# Mutations in an antibody Fv against a Pseudomonadota DNA-binding protein

An arginine stands out on one helix of the target, a DNA-binding protein from Pseudomonadota. Small and nonpolar residues precede it, and a glutamate follows two turns later, so the site mixes hydrophobic surface with charges of both signs.

Target sequence: MDIPTYITLSEARNELSSIGVVLSDRQIKRAADKDAQGKRKLPFFVDPLTGTLKIEKGALVAAYRKLQVEAENNLQE

Starting Fv: VH: EVTLKESGPALVKPTQTLTLTCTFSGFPFNANRLLIGWIRQPPGKALEWLANIAANDEKYYNPSLKNRLTISKDTSKNQVVLTMTNMDPVDTATYYCARALLFTLHVWGQGTMVTVSS VL: DIQMTQSPSSLSASVGDRVTITCLASEDVDYKLAWYQQKPGKAPKLLIIAIRILDSGVPSRFSGSGSGTDYTLTISSLQPEDFATYYCQQSRSYPWTFGGGTKVEIK

The two are predicted to dock like this:
């Protein structure tokens, strides 16, 4: 079975906190919202059934790791 | 660039204590999302996780090696140290240190081969 | 302890073949399943995190799938550089454990 787990903004904040990534409500919300170019830092989407922001659990962790790796690479130059 | 390098003796006699040092660079070891761990691999065999240490000094050990392992860090020197007591020929392996980010081992050292024999 | 049972232990394949490697966990590992590639004499290299997310720079011919206890790594069209040993690893609970490895050899 390949069934993804989708979680809310609040659950995403809790998940990251449980693994040592502490974000405020404002920080996680800002990362989930579209910026001026229409892009989201974390791959949230609007759930078509509830109208709320959701993210796949594994994608949340992978996206944050990608941002961390990119930041580390930029520090070298 | 994030790097880690293992150092320690290539040869250890049975019953002796092995001390391995992981020297890392390219990142501050100050966030709980980061762990540094040790993994070993006997010649021709599978990987075996040994221990992790977090920036807040929380430590996790493989219970199959109970009471033989000690992990510590010296953040001023960018070092993590693993000590393993009562070495036996079955402990002959390549020993790796690796940095875990969000519970994956994404940057590994090159490994150091440790042979345990008389 | 969560045991990871990996199969097959080895396989022979030709360039261009589709290769599937399986990993069975003794308990649910949630999304905390990774895959590593290791070439002889080298450290393991992270391929896939969180069941199916490719690490940076990993070719798109690699994919992961699964849930609960059953996981797969697939190489859609095997390339010469893919001949290596592959390991799954769970980090849901301590001790972290690896599968026994799958050696992919040239036919």
């Amino acid at each position: 079975m390949d069934i993804p787990t989708y979680i809310t903004l609040s659950e995403a904040r809790n998940e990251l906190s449980s693994i040592g990534v502490v974000l405020s409500d404002r920080q996680i919300k800002r990362a989930a919202d579209k910026d001026a170019q229409g892009k989201r830092k974390l791959p949230f989407f609007v759930d078509p059934l509830t109208g709320t922001l959701k993210i796949e659990k594994g994608a949340l962790v992978a996206a944050y790791r990608k941002l961390q790796v990119e930041a580390e690479n930029n520090l070298q130059e | 660039e994030v790097t880690l390098k293992e150092s320690g003796p290539a040869l250890v006699k049975p019953t002796q204590t092995l001390t391995l040092t992981c020297t890392f660079s390219g990142f501050p070891f100050n966030a709980n999302r980061l762990l540094i761990g040790w993994i070993r691999q006997p010649p021709g065999k599978a990987l075996e996780w040994l221990a992790n240490i977090a920036a807040n000094d929380e430590k996790y050990y493989n219970p199959s090696l109970k009471n033989r392992l000690t992990i510590s860090k010296d953040t001023s020197k960018n070092q993590v140290v693993l000590t393993m007591t009562n070495m036996d020929p079955v402990d002959t392996a390549t020993y790796y240190c690796a940095r875990a980010l969000l519970f994956t081992l994404h940057v590994w050292g090159q490994g150091t081969m440790v042979t345990v024999s008389s | 302890d969560i045991q990871m049972t990996q199969s097959p232990s080895s396989l022979s394949a030709s360039v261009g073949d589709r290769v599937t490697i399986t990993c069975l966990a003794s308990e649910d590992v949630d999304y905390k399943l990774a895959w590593y590639q290791q070439k002889p004499g080298k450290a393991p290299k992270l391929l896939i995190i969180a069941i199916r997310i490719l690490d940076s720079g990993v070719p798109s011919r690699f994919s992961g799938s699964g849930s609960g206890t059953d996981y797969t790594l697939t190489i859609s069209s095997l390339q010469p550089e893919d001949f290596a040993t592959y390991y799954c690893q769970q980090s849901r609970s301590y001790p972290w454990t690896f599968g026994g490895g799958t050696k992919v050899e040239i036919k």

All structures and effects on binding were predicted in silico, and none was measured. Residues are numbered sequentially along each chain, not by an antibody scheme. Each trial was built on, and compared with, the best design so far, called the baseline.

## Trial 1: light-chain tyrosine 31 to phenylalanine

Mutating light-chain tyrosine 31 to phenylalanine gave a variant that underperformed the starting design in silico. The mutation kept the aromatic ring in CDR-L1 but removed its hydroxyl. Neither design could be placed reliably on the target, so no contact explained the difference.

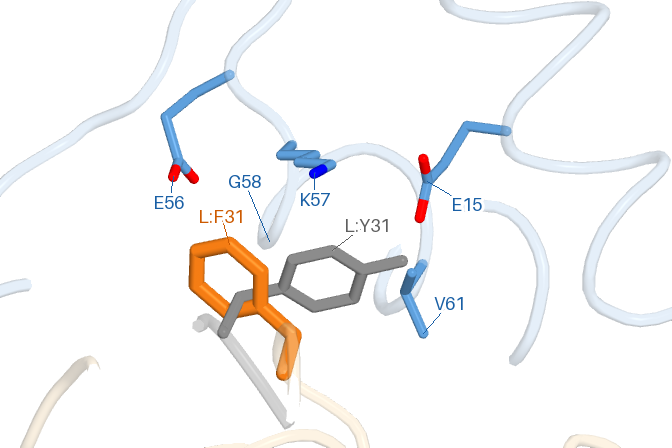
Light-chain tyrosine 31 (gray) to phenylalanine (orange), with target residues including Glu15, Lys57 and Val61 in blue. Dashes in these pictures mark polar contacts in a single prediction; the text follows the consensus of the predictions, so the two can differ.

## Trial 2: heavy-chain phenylalanine 27 to tyrosine and asparagine 32 to serine

Two heavy-chain mutations, phenylalanine 27 to tyrosine and asparagine 32 to serine, were together inferior by the score. Both lay in CDR-H1, one adding a hydroxyl and the other shortening a polar side chain. The binding mode remained uncertain.

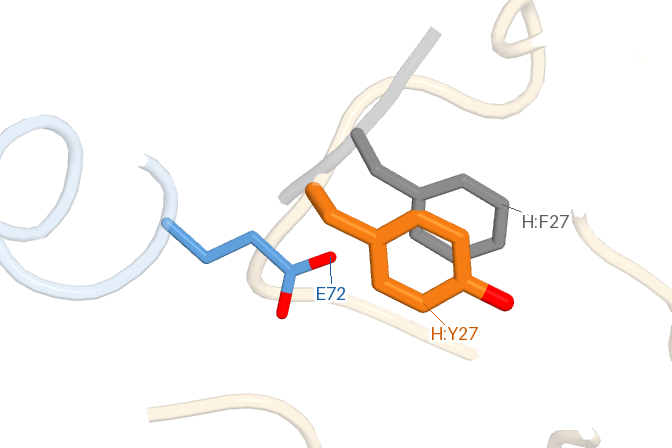
Heavy-chain phenylalanine 27 to tyrosine, with target Glu72.

## Trial 3: light-chain tyrosine 31 to isoleucine

Light-chain tyrosine 31 to isoleucine underperformed in silico. A branched aliphatic side chain, like phenylalanine before it, failed to substitute for tyrosine. This suggested that hydrophobicity alone was insufficient, although there was no dependable complex to confirm it.

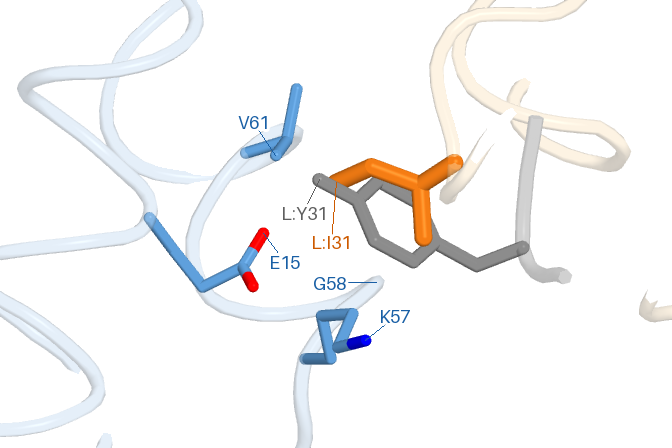
Light-chain tyrosine 31 to isoleucine, with target Glu15, Lys57, Gly58 and Val61.

## Trial 4: heavy-chain phenylalanine 27 to tyrosine

On its own, heavy-chain phenylalanine 27 to tyrosine was inferior to the baseline by the score. The added hydroxyl was therefore unfavorable even without the serine, but the Fv's orientation was too uncertain to show why.

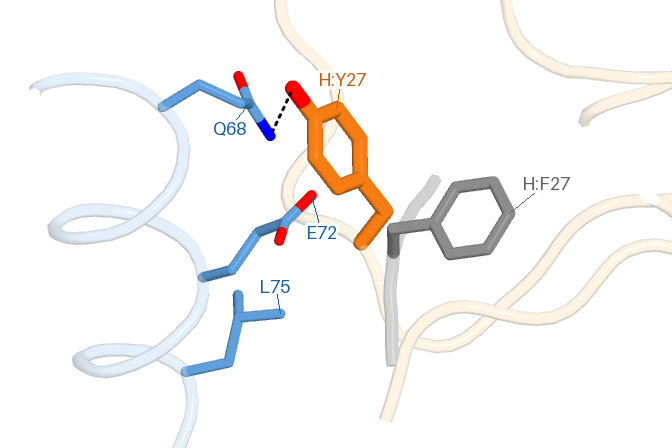
Heavy-chain phenylalanine 27 to tyrosine, with target Gln68, Glu72 and Leu75.

## Trial 5: heavy-chain arginine 99 to histidine and light-chain arginine 52 to asparagine

The variant combining heavy-chain arginine 99 to histidine with light-chain arginine 52 to asparagine underperformed in silico. Shorter, largely neutral residues replaced positive charges in CDR-H3 and CDR-L2, respectively. The interface stayed unresolved, and neither mutation could be singled out.

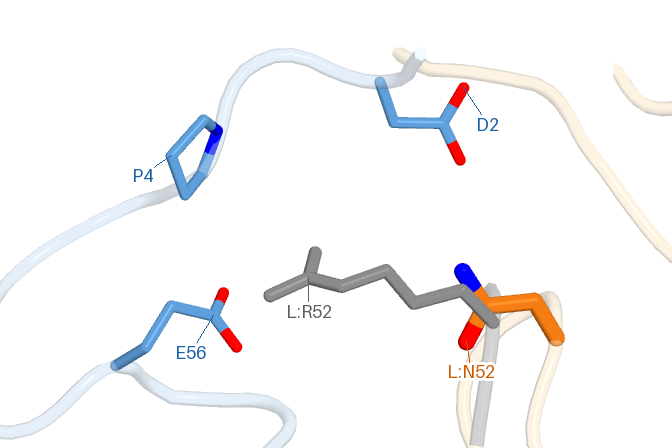
Light-chain arginine 52 to asparagine, with target Asp2, Pro4 and Glu56.

## Trial 6: heavy-chain threonine 104 to isoleucine

By the score, heavy-chain threonine 104 to isoleucine was inferior. This CDR-H3 mutation preserved branching but gave up side-chain hydrogen bonding, and no trustworthy contacts were available to interpret it. The starting design remained the baseline.

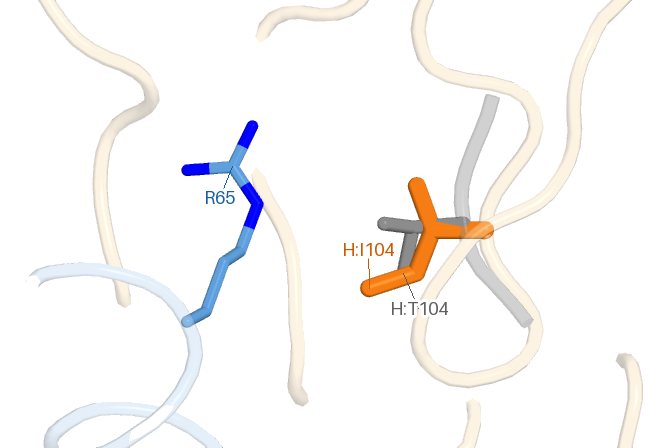
Heavy-chain threonine 104 to isoleucine, with target Arg65.

## Trial 7: heavy-chain arginine 99 to lysine and light-chain isoleucine 53 to tyrosine

Heavy-chain arginine 99 to lysine, together with light-chain isoleucine 53 to tyrosine, far outperformed the baseline in silico, and both were carried forward. The Fv now adopted a well-defined position. Heavy-chain Lys99 formed a salt bridge with target Glu72. In CDR-L2, light-chain Tyr53 lay against target Gly58, Ala59 and Ala62, hydrogen bonding to Glu56 and the Ala59 backbone.

Such small residues leave a flat patch on a helix, which plausibly suited an aromatic ring with a polar tip. The gain nevertheless belonged to the pair, since neither mutation was tested alone.

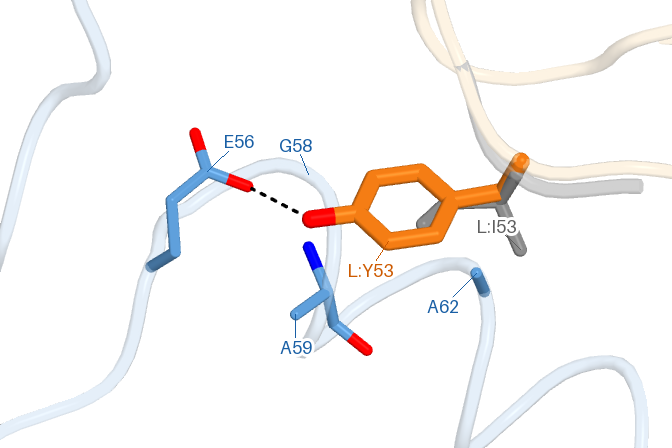
Light-chain isoleucine 53 to tyrosine, with target Glu56, Gly58, Ala59 and Ala62.

## Trial 8: light-chain tyrosine 31 to arginine

Light-chain tyrosine 31 to arginine was far inferior to the new baseline by the score. The tyrosine had hydrogen bonded to target Glu15 and rested against Glu15, Lys57, Gly58 and Val61. With arginine, the complex was no longer reliably defined. Arginine can pair with glutamate, but apparently could not replace the ring's fit.

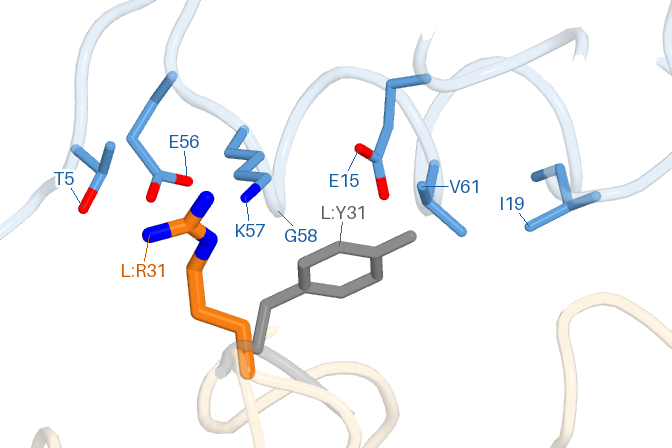
Light-chain tyrosine 31 to arginine, overlaid on the baseline pose, with target residues including Glu15, Lys57 and Val61.

## Trial 9: heavy-chain arginine 33 to phenylalanine and histidine 106 to aspartate

With heavy-chain arginine 33 to phenylalanine and histidine 106 to aspartate, the design outperformed the baseline in silico and replaced it. In CDR-H1, Arg33 had contacted target Val21 and Tyr64 and hydrogen bonded to Gln68, whereas Phe33 packed against Val21 and Gln68. In CDR-H3, His106 had touched target Arg65 and Val69, whereas Asp106 formed a salt bridge with Arg65.

The aspartate also sat near the like-charged target Glu72, and heavy-chain Thr104 lost its hydrogen bond to target Arg65. The new ion pair, the nonpolar ring or both presumably outweighed these costs.

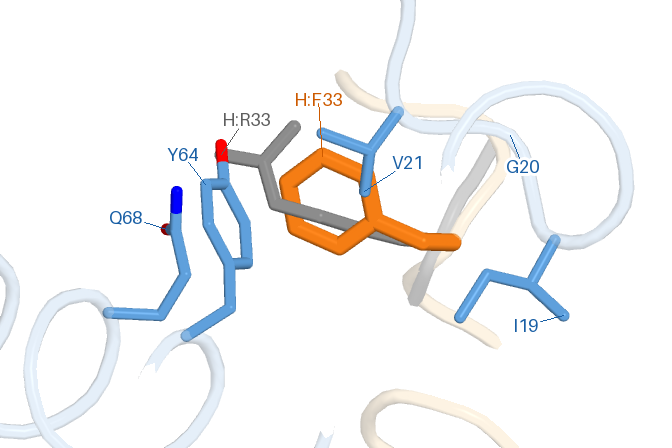
Heavy-chain arginine 33 to phenylalanine, with target residues including Val21, Tyr64 and Gln68.

## Trial 10: light-chain lysine 32 to serine

Light-chain lysine 32 to serine underperformed in silico. This CDR-L1 lysine had only grazed target Glu15 and Ile19, and serine made no persistent contact. Heavy-chain Phe103 also lost its packing against target Val61. Because electrostatic attraction acts beyond direct contact, the lysine's charge may have mattered near Glu15.

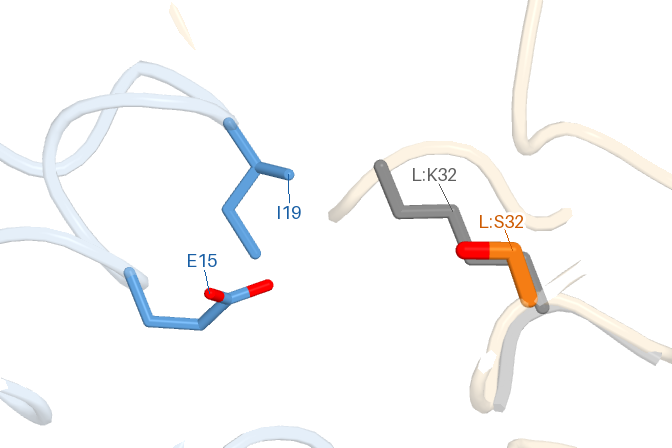
Light-chain lysine 32 to serine, with target Glu15 and Ile19.

## Trial 11: heavy-chain phenylalanine 103 to leucine

Heavy-chain phenylalanine 103 to leucine proved superior by the score and was retained. The CDR-H3 phenylalanine had reached target Ile19 and Val61, while leucine kept only Ile19. The contacts did not explain the gain, though a smaller side chain may have been easier to accommodate.

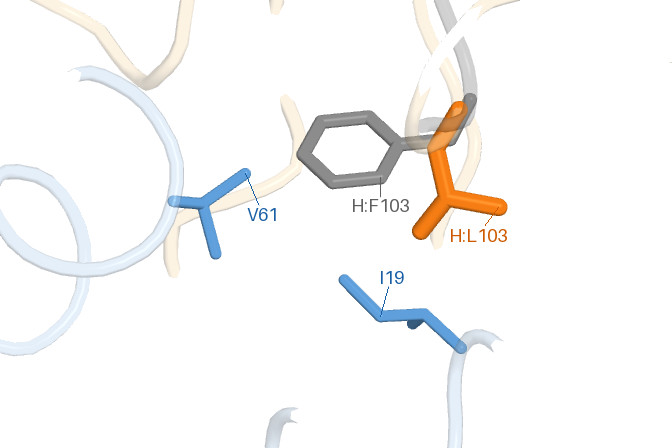
Heavy-chain phenylalanine 103 to leucine, with target Ile19 and Val61.

## Trial 12: light-chain tyrosine 31 to lysine

In silico, light-chain tyrosine 31 to lysine underperformed by a wide margin. The baseline tyrosine still hydrogen bonded to target Glu15 and covered Lys57, Gly58 and Val61, but the lysine variant had no reliable placement. Taken together, the substitutions here suggested that both ring and hydroxyl were needed.

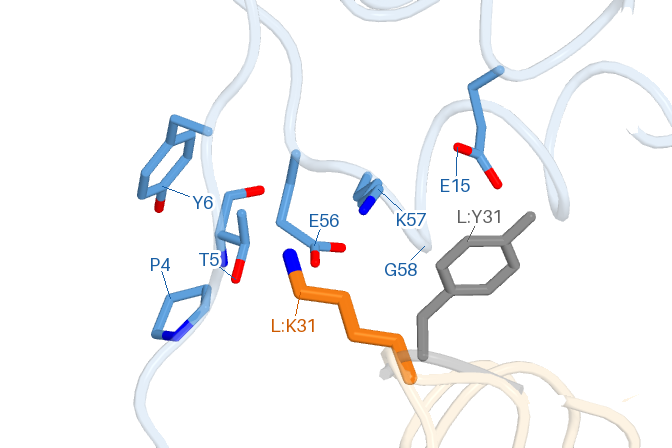
Light-chain tyrosine 31 to lysine, overlaid on the baseline pose, with target residues including Glu15, Lys57 and Gly58.

## Trial 13: heavy-chain phenylalanine 33 to tyrosine and light-chain tyrosine 53 to glycine

Pairing heavy-chain phenylalanine 33 to tyrosine with light-chain tyrosine 53 to glycine gave an inferior design by the score. Heavy-chain Tyr33 preserved the ring's contacts with target Gly20, Val21 and Gln68 and added a hydrogen bond to Gln68. Light-chain Gly53, however, merely brushed target Ala62, losing the Glu56 hydrogen bond and the packing over Gly58 and Ala59. That loss probably dominated, although the mutations were not separated.

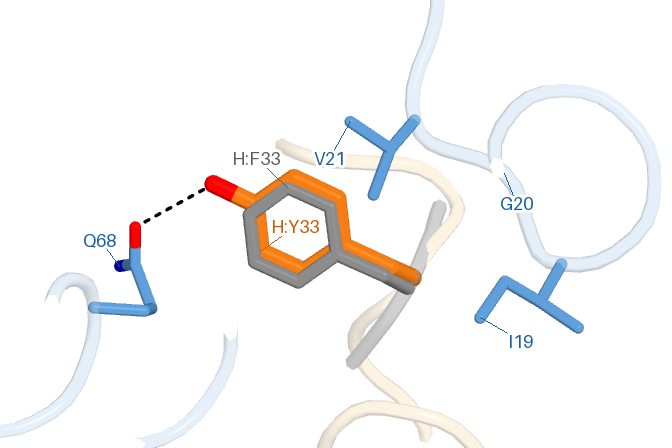
Heavy-chain phenylalanine 33 to tyrosine, with target Ile19, Gly20, Val21 and Gln68.

## Trial 14: heavy-chain leucine 102 to tyrosine and light-chain arginine 52 to glycine

Heavy-chain leucine 102 to tyrosine, combined with light-chain arginine 52 to glycine, greatly underperformed in silico. In CDR-H3, Leu102 had nestled among target Ile19, Val61, Tyr64 and Arg65; tyrosine gained Val21 and Gln68 but lost Val61. Light-chain Gly52 forfeited the arginine's salt bridges with target Asp2 and Glu56.

Elsewhere, light-chain Asp30 stopped packing against target Lys57, and light-chain Ser67 lost a hydrogen bond to the backbone of target Met1. The missing charge, the bulkier ring or both could have been responsible.

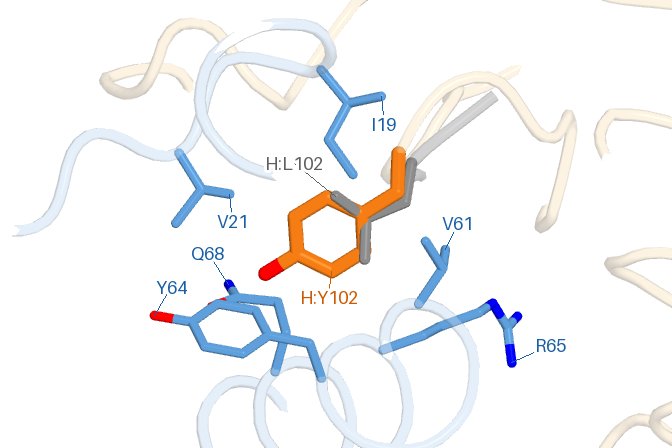
Heavy-chain leucine 102 to tyrosine, with target residues including Ile19, Val61, Tyr64 and Arg65.

## Trial 15: light-chain aspartate 30 to tryptophan and tyrosine 53 to asparagine

The light-chain mutations aspartate 30 to tryptophan and tyrosine 53 to asparagine were jointly far inferior by the score. In CDR-L1, Asp30 had packed against and formed a salt bridge with target Lys57, despite lying near Glu15. Tryptophan removed that possible repulsion but found no lasting contact. Light-chain Asn53 retained only target Ala62 of the tyrosine's partners, so both mutations plausibly contributed.

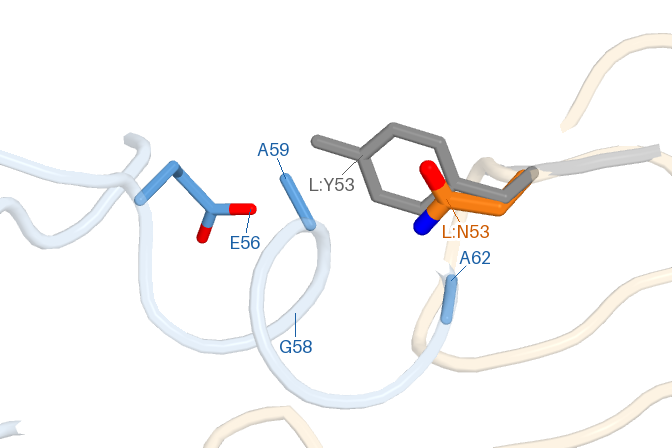
Light-chain tyrosine 53 to asparagine, with target Glu56, Gly58, Ala59 and Ala62.

## Trial 16: light-chain tyrosine 53 to lysine

Light-chain tyrosine 53 to lysine underperformed the baseline in silico. Lysine still lay along target Ala59 and Ala62, but lost Gly58 and the hydrogen bond to Glu56, with no salt bridge in exchange. This single mutation supported the inference that the patch preferred a flat, hydroxyl-bearing ring.

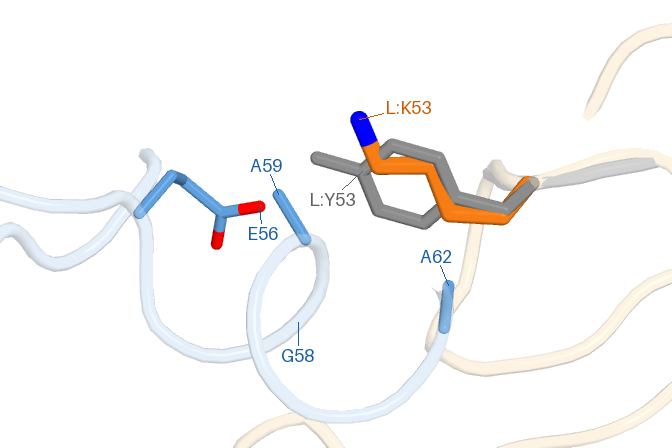
Light-chain tyrosine 53 to lysine, with target Glu56, Gly58, Ala59 and Ala62.

## Trial 17: heavy-chain leucine 102 to methionine

Heavy-chain leucine 102 to methionine was superior by the score and was kept. Methionine maintained leucine's contacts with target Ile19, Val61, Tyr64 and Arg65 and extended to Val21. Its flexible, unbranched chain probably let it span both valines, which tyrosine had not done.

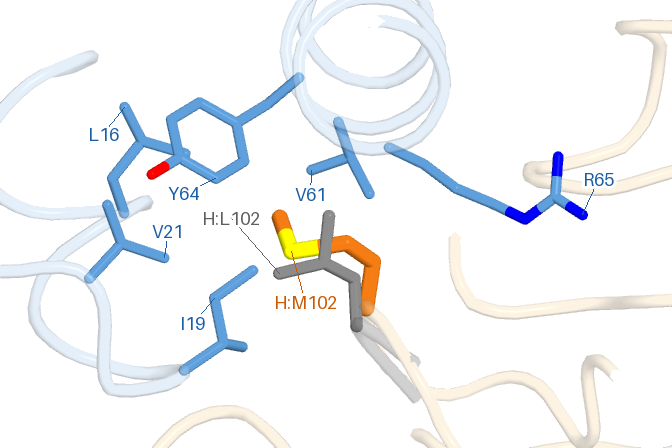
Heavy-chain leucine 102 to methionine, with target residues including Ile19, Val21, Val61 and Tyr64.

## The final design and the target's preferences

The design from trial 17 was the best overall, far outperforming the start in silico with a confidently predicted interface. It differed from the start at heavy-chain Phe33, Lys99, Met102, Leu103 and Asp106 and light-chain Tyr53.

Final Fv: VH: EVTLKESGPALVKPTQTLTLTCTFSGFPFNANFLLIGWIRQPPGKALEWLANIAANDEKYYNPSLKNRLTISKDTSKNQVVLTMTNMDPVDTATYYCAKALMLTLDVWGQGTMVTVSS VL: DIQMTQSPSSLSASVGDRVTITCLASEDVDYKLAWYQQKPGKAPKLLIIAIRYLDSGVPSRFSGSGSGTDYTLTISSLQPEDFATYYCQQSRSYPWTFGGGTKVEIK

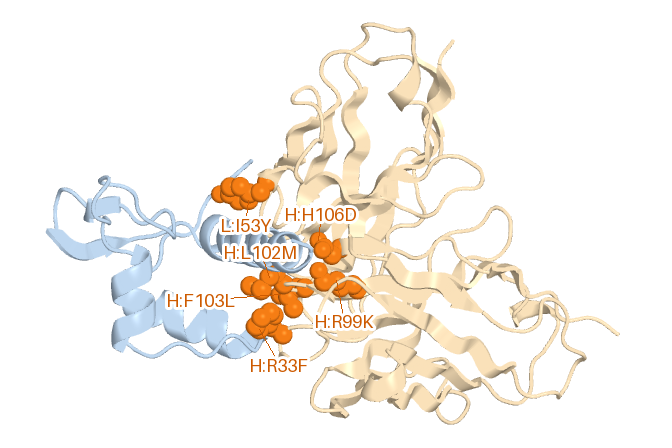
The final complex, with the target pale blue, the binder pale orange and side chains that differ from the start as orange spheres.

The predictions favored a hydrophobic center supplied by the heavy chain: flexible Met102 among target Ile19, Val21, Val61 and Tyr64, compact Leu103 on Ile19, Leu101 along Arg65 and Gln68, and Phe33 over Gly20 and Val21. They also favored tyrosines at light-chain positions 31 and 53, covering the helix around target Gly58 while hydrogen bonding to Glu15 and Glu56, respectively.

Complementary charges surrounded this center in the model. Target Arg65 paired with heavy-chain Asp106 and light-chain Asp55, and target Glu72 with heavy-chain Lys99. Light-chain Asp30 met target Lys57, light-chain Lys32 met target Glu15, and light-chain Arg52 bridged target Asp2 and Glu56. Of these charges, only Lys32 was tested alone.

The predictions argued against replacing either tyrosine, especially light-chain Tyr31 with a basic residue, and against removing the light-chain charges at positions 30, 32 and 52. In the starting background, they also disfavored tyrosine at heavy-chain position 27 and isoleucine at 104. Overall, they favored rings on the flat helical surface, aliphatic side chains from CDR-H3 on the hydrophobic patch, and opposite charges at its rim.